Reading a nanobody interface with RimI

The target is RimI, the ribosomal protein S18 acetylase from Rhodobacterales, and the sequence shown may be one domain of it. The binder is a 125-residue nanobody, numbered sequentially rather than by an antibody scheme. All structures and binding effects here are computational predictions, not measurements.

Target sequence: MILRPLTEADRAPLAELWFEGWTVAHAAICPPELVALRSRDDFRRRIDADPASFLVTGPPGAPEGFVRIVGAELDQVYVAPDRMGTGLAAPMMAAAEAEMAARGIRDAHLIATLGNDRAARFYERQGWRDTGIRRVEVGTSAGPFALDVRRFEKRLA

Starting nanobody: QVQLQESGGGLVQAGGSLRLSCAASGRTFRINNMGWFRQAPGKEREFVAAISLTEGWTKYVDSVKGRFTISRDNSKNTVYLEMNSLKPEDTAVYYCGAYLSSTYFSSNPDDYDYWGQGTQVTVSS

Predicted structure:
């Protein structure tokens, strides 16, 4: 599995991929005001603000999935809707972990919104250890928004 | 490792302004959030403001909203705290801290991985 740098042609379809994936996972478990703030335009702005943090699989302009790596955090993992259920997520996770290890990250972490049980089970199957529930504040265009999350950690090679 | 260096503290009259700076050096690709805390004599270190280095989101403690502004200059690996309408209760040592997560803020000093040495701000009445 190869994760490649983001290209200009990827930005629009990646914003759509991220929006659709996020909304499917979160619309039923997050307050409506947060769901409204996580708009397509908001996801595009976040990509444009830090494009180097995104790694993509699939042809330029036609992304099949992406990860976002920020420091020691695996911030985002999403598969395109038409690639869901094809087994793409596990190889993407392995490639993201290898990239973090190549950067010298030994102790990686991620968070998942409390109630996103499918993601939590997936991370456990990939060898990430659940270290408990945290109350955190995520950034939005309307200011910090409080969420309960499950933190996962993994020691990388 | 990351080193943080604060500057810009000093003595100012109530109602005045100061600008604090915190320059980060070393392996800065490992930090995602930077923030300011302050500690008055006999009190615990309290959260003041934080900024996401990747997305620019900000958080403030209520007592400084509208008076303080946190900002960043990515080309210099520096964050700033612009402090206006200063009050005597703002008197403290101000510490810059750095935190590794990009997806959330923390007001808990125990979550911050790196700290500067602090800069004194004194507001006279």
């Amino acid at each position: 599995m190869i994760l490649r740098p983001l290209t200009e042609a990827d930005r629009a379809p990646l914003a759509e991929l991220w929006f659709e994936g996020w909304t499917v996972a979160h619309a039923a478990i997050c307050p409506p005001e947060l769901v409204a703030l996580r708009s397509r335009d908001d996801f595009r702005r976040r990509i444009d603000a830090d494009p180097a943090s995104f790694l993509v699989t699939g042809p330029p302009g036609a992304p099949e999935g992406f990860v976002r790596i920020v420091g020691a955090e695996l911030d985002q993992v999403y598969v395109a809707p038409d690639r869901m259920g094809t087994g793409l997520a596990a190889p993407m996770m392995a490639a993201a972990e290898a990239e973090m290890a190549a950067r010298g990250i030994r102790d990686a972490h991620l968070i998942a919104t409390l109630g996103n049980d499918r993601a939590a089970r997936f991370y456990e199957r990939q060898g990430w250890r659940d270290t408990g529930i945290r109350r955190v504040e995520v950034g939005t265009s309307a200011g910090p928004f409080a969420l309960d999350v499950r933190r996962f950690e993994k020691r990388l090679a | 490792q990351v080193q943080l260096q604060e500057s810009g503290g000093g003595l100012v009259q109530a109602g005045g302004s100061l600008r604090l700076s915190c320059a980060a050096s070393g392996r800065t690709f490992r930090i995602n959030n930077m923030g300011w805390f302050r500690q008055a004599p006999g009190k615990e270190r309290e959260f003041v403001a934080a900024i996401s280095l990747t997305e620019g989101w900000t958080k403030y403690v209520d007592s400084v909203k509208g008076r303080f502004t946190i900002s960043r200059d990515n080309s210099k690996n520096t964050v700033y705290l612009e402090m206006n309408s200063l009050k005597p209760e703002d008197t403290a040592v101000y510490y810059c801290g750095a935190y590794l997560s990009s997806t959330y803020f923390s007001s808990n000093p125990d979550d911050y991985d790196y700290w500067g040495q602090g800069t004194q701000v004194t507001v006279s009445s």

The site spans helices, strands and loops of RimI. Its charged residues include Arg46, Asp50, Arg68, Glu73, Arg103, Glu137 and Arg151, and its hydrophobic ones include Val70, Ile111, Val136 and Val138. The nanobody meets it with three binding loops, CDR1, CDR2 and CDR3. Each mutant is built on and compared with the template, the best design so far, beginning with the starting nanobody.

1. What happens with p.Phe29Val/p.Arg30Val in CDR1? Prediction: binding is greatly reduced, and the template stays. Both original side chains graze RimI's Gly71 and Arg103, and Arg30 also brushes its Gly104 and Ile105. The mutant cannot be placed reliably on the target. Two short, branched valines may alter the loop's shape, but neither can be blamed individually.

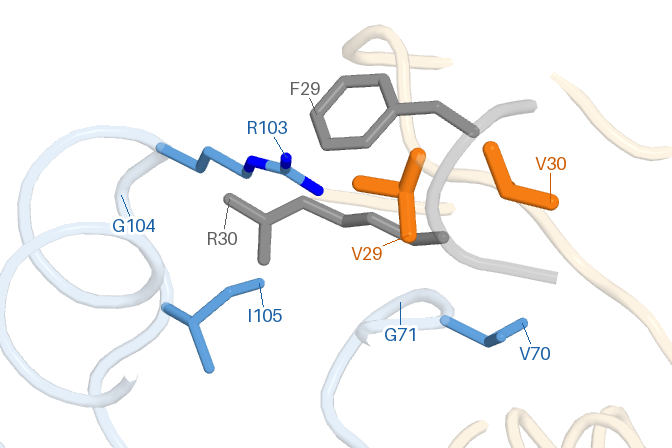
Substitutions p.Phe29Val/p.Arg30Val near target Gly71, Arg103, Gly104 and Ile105, with old side chains gray, new ones orange and target residues blue. Dashes in these pictures mark polar contacts in a single prediction; the text follows the consensus of the predictions, so the two can differ.

2. How does p.Tyr104Ile in CDR3 fare? Prediction: affinity decreases, so the substitution is dropped. Tyrosine lies against the target's Ile111, Val136 and Val138 and hydrogen-bonds to its Arg151. Isoleucine keeps only Ile111 and Val136. The binder's Ser102 gains a hydrogen bond to target Glu73, but its Lys59 and Phe105 stop packing on target Glu137. These losses may add up in this template, though no single one is shown to matter.

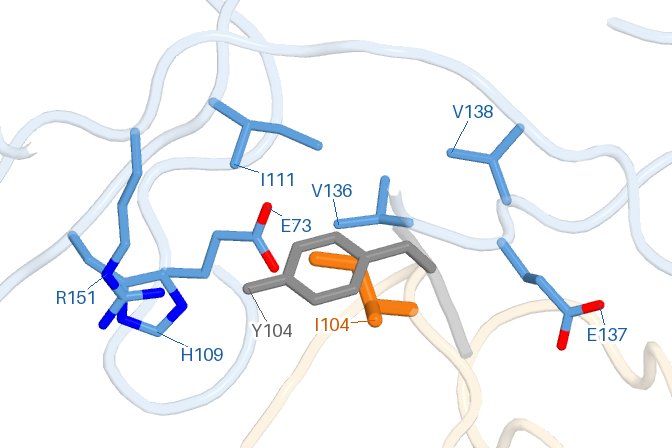
Substitution p.Tyr104Ile beside target Ile111, Val136, Val138 and Arg151.

3. What follows from p.Trp57Tyr/p.Phe105Leu, in CDR2 and CDR3? Prediction: the pair is expected to diminish binding sharply and is not kept. Trp57 rests on RimI's Arg45 and its loop from Gly139 to Ser141. Phe105 packs against target Glu137 and Val138 and makes a backbone-to-backbone hydrogen bond with Glu137. No dependable complex emerges for the mutant. Both replacements are smaller, so lost packing is a plausible cause.

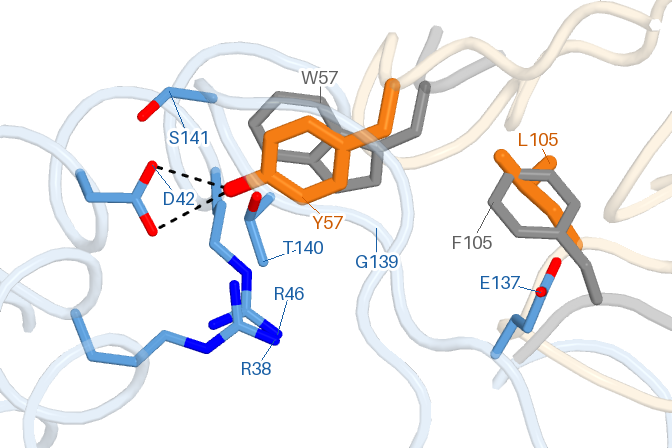
Substitutions p.Trp57Tyr/p.Phe105Leu near target Glu137, Gly139, Thr140 and Ser141.

4. What does p.Trp57Gln/p.Lys59Tyr do in CDR2? Prediction: affinity falls steeply, and the starting design remains the template. Lys59 packs on target Glu137 and Pro144 and forms a salt bridge with Glu137, which neutral tyrosine cannot do. Glutamine lacks the broad ring that Trp57 lays on the target. The mutant's binding position is uncertain, and either loss could be responsible.

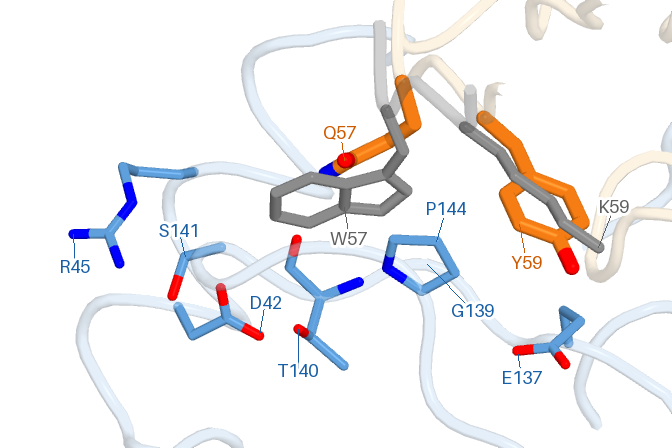
Substitutions p.Trp57Gln/p.Lys59Tyr near target Glu137, Gly139, Thr140 and Pro144.

5. How does CDR3 respond to p.Leu100Glu/p.Ser102Gly? Prediction: binding is improved, and this mutant becomes the template. Leu100 has no stable target contact, whereas glutamate lightly touches RimI's Val70, Ala72, Glu73 and His109. Ser102 packs on target Val70 and bonds through its backbone to Glu73, which glycine only grazes in this model. Elsewhere, binder Phe29 settles on target Arg103 and binder Thr54 on Val70, while Trp57 leaves target Ser141. Glycine's flexibility may help the nanobody reseat, but the two substitutions cannot be separated.

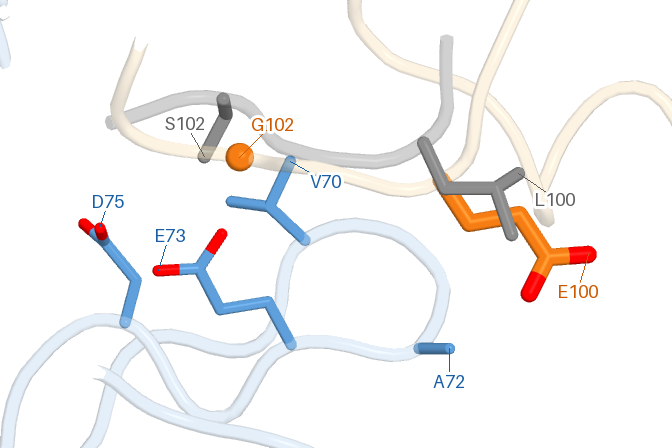
Substitutions p.Leu100Glu/p.Ser102Gly beside target Val70, Ala72, Glu73 and Asp75.

6. What is the effect of p.Tyr104Phe, which removes a hydroxyl in CDR3? Prediction: binding is essentially unchanged, and the template keeps tyrosine. Phenylalanine preserves the packing on target Ile111, Val136 and Val138 but cannot hydrogen-bond to Arg151. That bond appears to contribute little here.

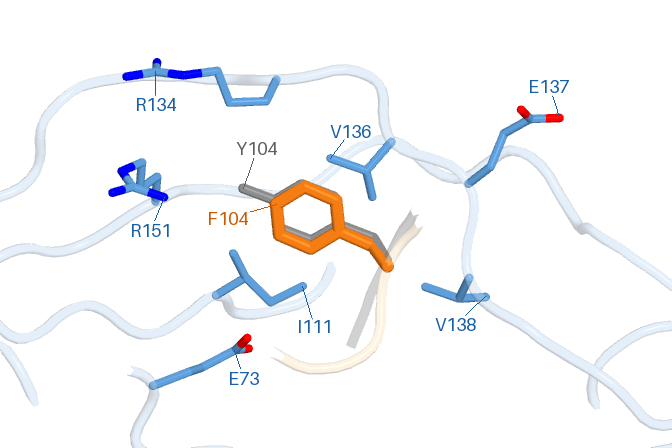
Substitution p.Tyr104Phe beside target Ile111, Val136, Val138 and Arg151.

7. What comes of p.Arg30Leu in CDR1? Prediction: it is expected to boost binding and joins the template. In the preceding template, Arg30 hydrogen-bonds to the backbone of RimI's Gly104 and packs on its Ile105. Leucine merely skims target Gly71, so the contacts do not explain the gain. The result does show that arginine is not required here, a point mutant 1 leaves open.

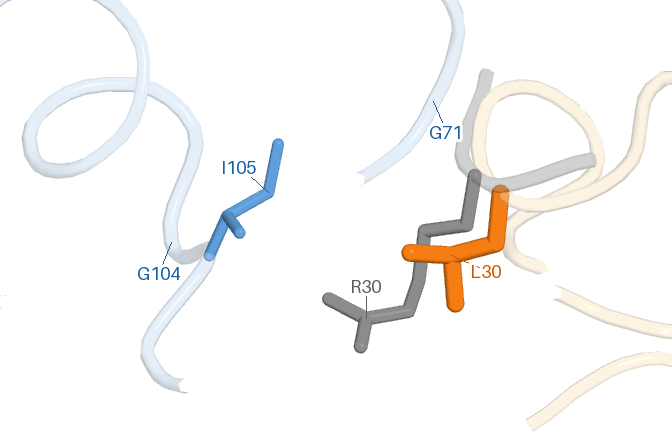
Substitution p.Arg30Leu near target Gly71, Gly104 and Ile105.

8. Where does p.Thr54Ser/p.Tyr99Asp, in CDR2 and CDR3, lead? Prediction: binding is reduced, and the pair is set aside. Thr54 packs on target Asp50 and Val70, while serine, one methyl smaller, only brushes these, Ala49 and Arg68. Neither residue at binder position 99 holds a target contact. Binder Trp57 regains target Ser141 and Glu100 makes a backbone hydrogen bond to His109, but binder Thr103 and Phe105 lose packing on target Glu73 and Pro144, respectively. Aspartate might disturb CDR3 indirectly, though it is not tested alone.

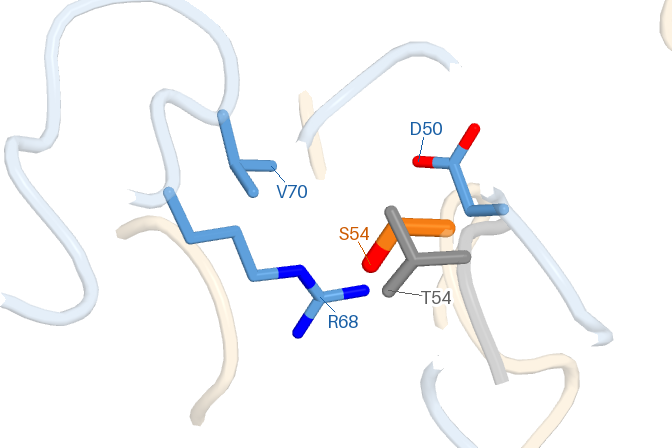
Substitution p.Thr54Ser near target Asp50, Arg68 and Val70.

9. What about p.Ser52Ile/p.Thr54Ser, both in CDR2? Prediction: affinity increases, and both substitutions enter the template. Ser52 makes no lasting target contact, while the larger isoleucine just reaches RimI's Gly139. Ser54 keeps the packing on target Asp50 and gives up Val70. Isoleucine may fill space or support the loop, but such small contact changes leave the cause open. Serine at position 54 is evidently compatible with a predicted gain.

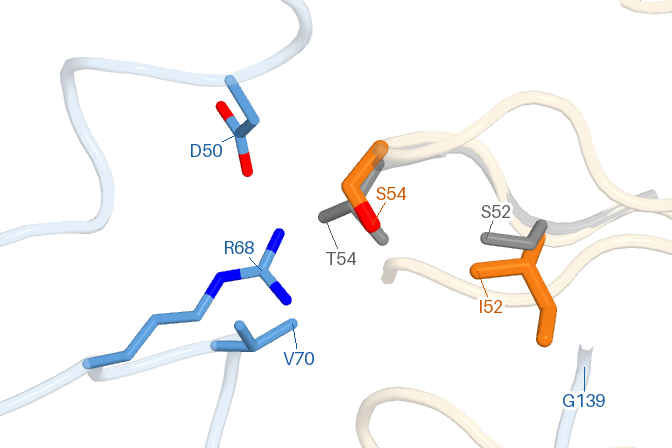
Substitutions p.Ser52Ile/p.Thr54Ser near target Asp50, Val70 and Gly139.

10. How does p.Ser54Thr/p.Ser101Arg, in CDR2 and CDR3, compare? Prediction: affinity stays about level, and both serines remain. Threonine keeps target Asp50 and recovers Val70. Ser101 lightly touches target Glu73 and His109, whereas arginine packs on His109 but brings its positive charge close to target Arg151. Added packing and repulsion may cancel, or both may be minor.

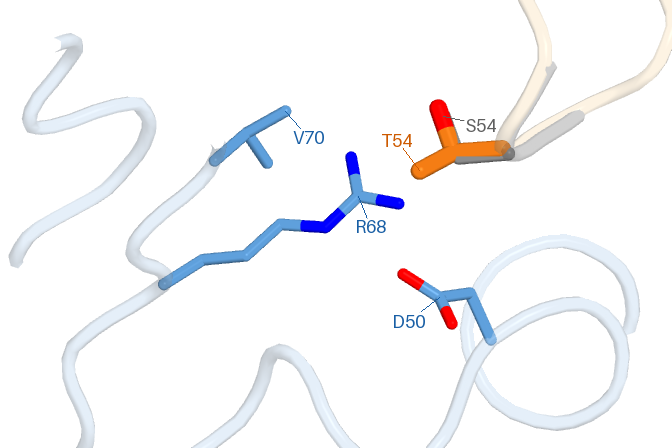
Substitution p.Ser54Thr near target Asp50, Arg68 and Val70.

11. What does p.Phe29Tyr, which adds a hydroxyl in CDR1, bring? Prediction: binding is about the same, so phenylalanine stays. In this template Phe29 only skims RimI's Gly71 and Arg103, and tyrosine forms a hydrogen bond to the Arg103 backbone. A new hydrogen bond often replaces one with water, which may be why it earns nothing here.

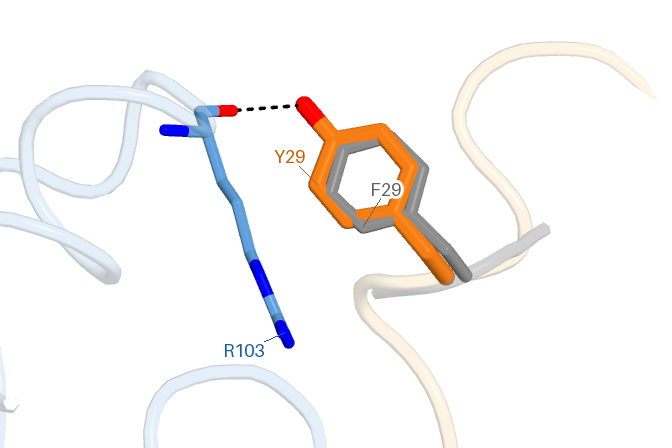
Substitution p.Phe29Tyr beside target Arg103.

12. How does p.Ser101Thr/p.Tyr104Ile play out in CDR3? Prediction: binding is effectively unchanged, and neither substitution is adopted. Threonine brushes target Glu73 and His109 just as serine does. Isoleucine retains target Val136 and Val138 but loses Ile111 and the Arg151 bond, and binder Lys59 stops packing on target Glu137. Since isoleucine reduces predicted binding in mutant 2, its effect seems to depend on the template or the accompanying substitution.

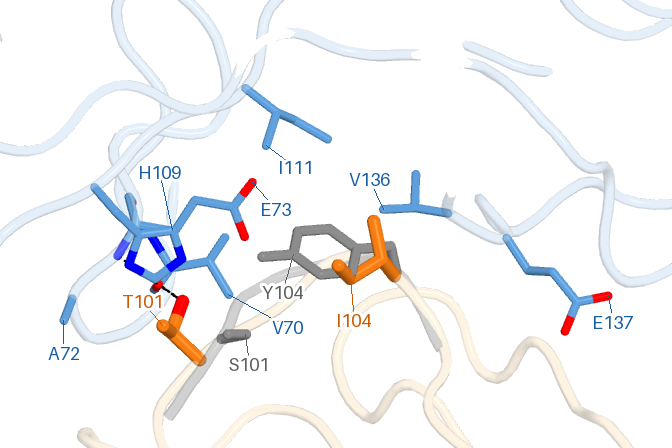
Substitutions p.Ser101Thr/p.Tyr104Ile near target Glu73, His109, Ile111 and Val136.

13. What results from p.Thr58Ser/p.Tyr104Asn, in CDR2 and CDR3? Prediction: affinity holds roughly steady, and the template stands. Thr58 grazes target Pro144, and serine grazes both it and Gly143. Of tyrosine's target partners, the small, polar asparagine keeps only Val138. Binder Trp57 picks up target Ser141, while Lys59 and Phe105 lose their packing on Glu137. The contacts do not explain this tolerance, but an aromatic ring at position 104 looks optional in this setting.

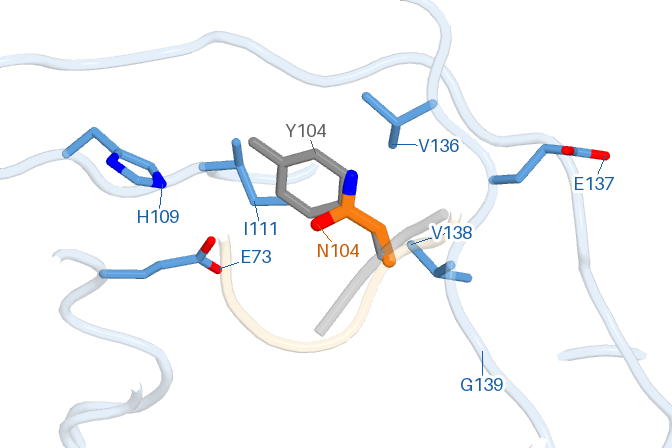
Substitution p.Tyr104Asn near target Ile111, Val136, Glu137 and Val138.

14. What happens when CDR1 carries p.Arg27Tyr? Prediction: binding is much the same, and arginine is retained. Arg27 hydrogen-bonds to the backbone of RimI's Arg103, while tyrosine finds no persistent contact. As with mutant 11, a bond to this part of the target seems to count for little.

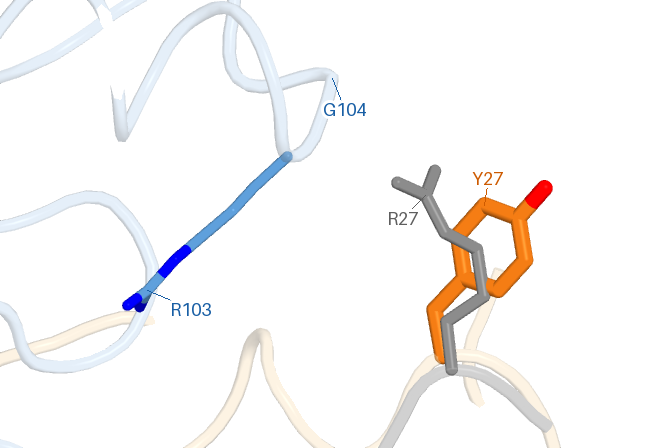
Substitution p.Arg27Tyr near target Arg103 and Gly104.

15. How does p.Gly102Arg in CDR3 turn out? Prediction: affinity neither clearly increases nor decreases, so glycine stays. In this template Gly102 makes a backbone hydrogen bond to target Glu73. Arginine loses it and sits near the like-charged target Arg151, and binder Lys59 no longer packs on Glu137. Meanwhile, binder Ser101 packs on target Val70 and bonds to the backbones of Val70 and Ala72. This rearrangement may offset the losses.

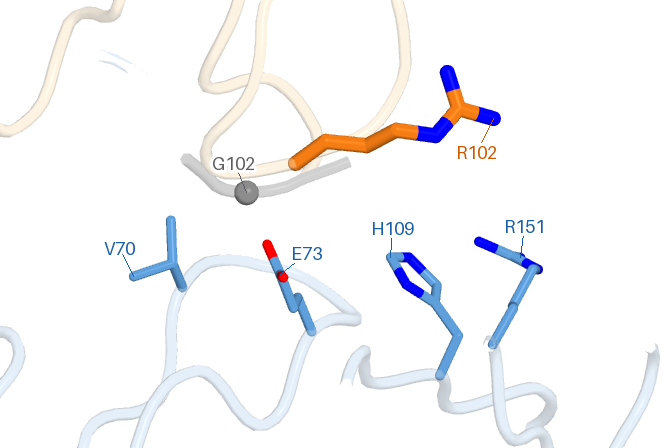
Substitution p.Gly102Arg near target Val70, Glu73, His109 and Arg151.

16. What does p.Glu55His/p.Trp57Gln do in CDR2? Prediction: binding is greatly reduced, and the pair is discarded. Glu55 packs on RimI's Arg46 and forms salt bridges with Arg46 and Arg68, whereas histidine only brushes target Ala49. Trp57 covers target Arg46, Gly139 and Thr140. Glutamine keeps Gly139 and bonds to the Thr140 backbone but leaves Arg46. Losing both charge pairing and ring packing probably explains the drop, in unknown proportions.

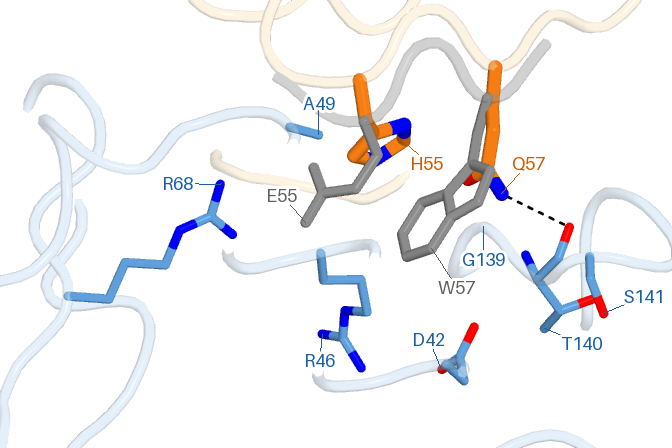
Substitutions p.Glu55His/p.Trp57Gln near target Arg46, Arg68, Gly139 and Thr140.

The best design overall is mutant 9, which carries p.Arg30Leu/p.Ser52Ile/p.Thr54Ser/p.Leu100Glu/p.Ser102Gly. Its predicted binding is greatly improved over the starting nanobody, and its interface is modelled with confidence.

Final nanobody: QVQLQESGGGLVQAGGSLRLSCAASGRTFLINNMGWFRQAPGKEREFVAAIILSEGWTKYVDSVKGRFTISRDNSKNTVYLEMNSLKPEDTAVYYCGAYESGTYFSSNPDDYDYWGQGTQVTVSS

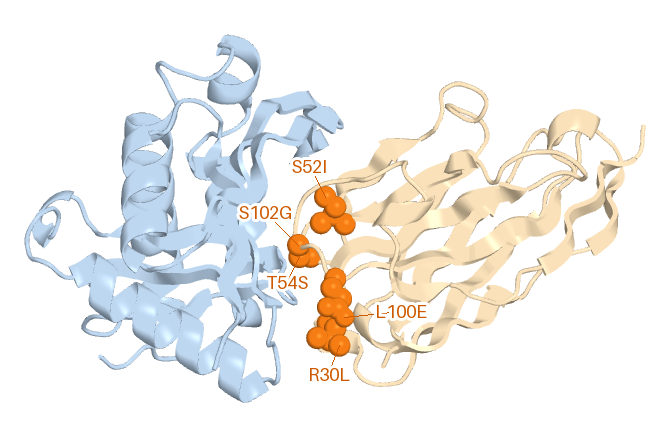
The whole final complex, with the target pale blue, the binder pale orange and side chains that differ from the start as orange spheres.

What does RimI want from a binder? In CDR2, the predictions favor an acidic residue at position 55 facing target Arg46 and Arg68, tryptophan at 57 across Arg46, Gly139 and Thr140, and a basic residue at 59 facing Glu137. In CDR3, they favor keeping Phe105 against target Glu137, Val138 and Pro144. Every mutant replacing Trp57 loses much predicted affinity, but each also changes position 55, 59 or 105, so the evidence applies to these pairs. Binder Asn32 on target Val70, and binder Thr103 bonding to Glu73 and Asp75, also form part of the modelled interface but are never varied.

Around this core, the predictions favor leucine at binder position 30, Ile52 together with Ser54, and Glu100 together with Gly102. Tyrosine or phenylalanine is the safer choice at 104, although smaller residues pass in some contexts. Hydrogen bonds to the target's Arg103 backbone, or arginines placed near its Arg151, bring no predicted benefit. The changes to avoid are paired valines at 29 and 30, Asp99 combined with Ser54, and above all the loss of Trp57 along with Glu55, Lys59 or Phe105.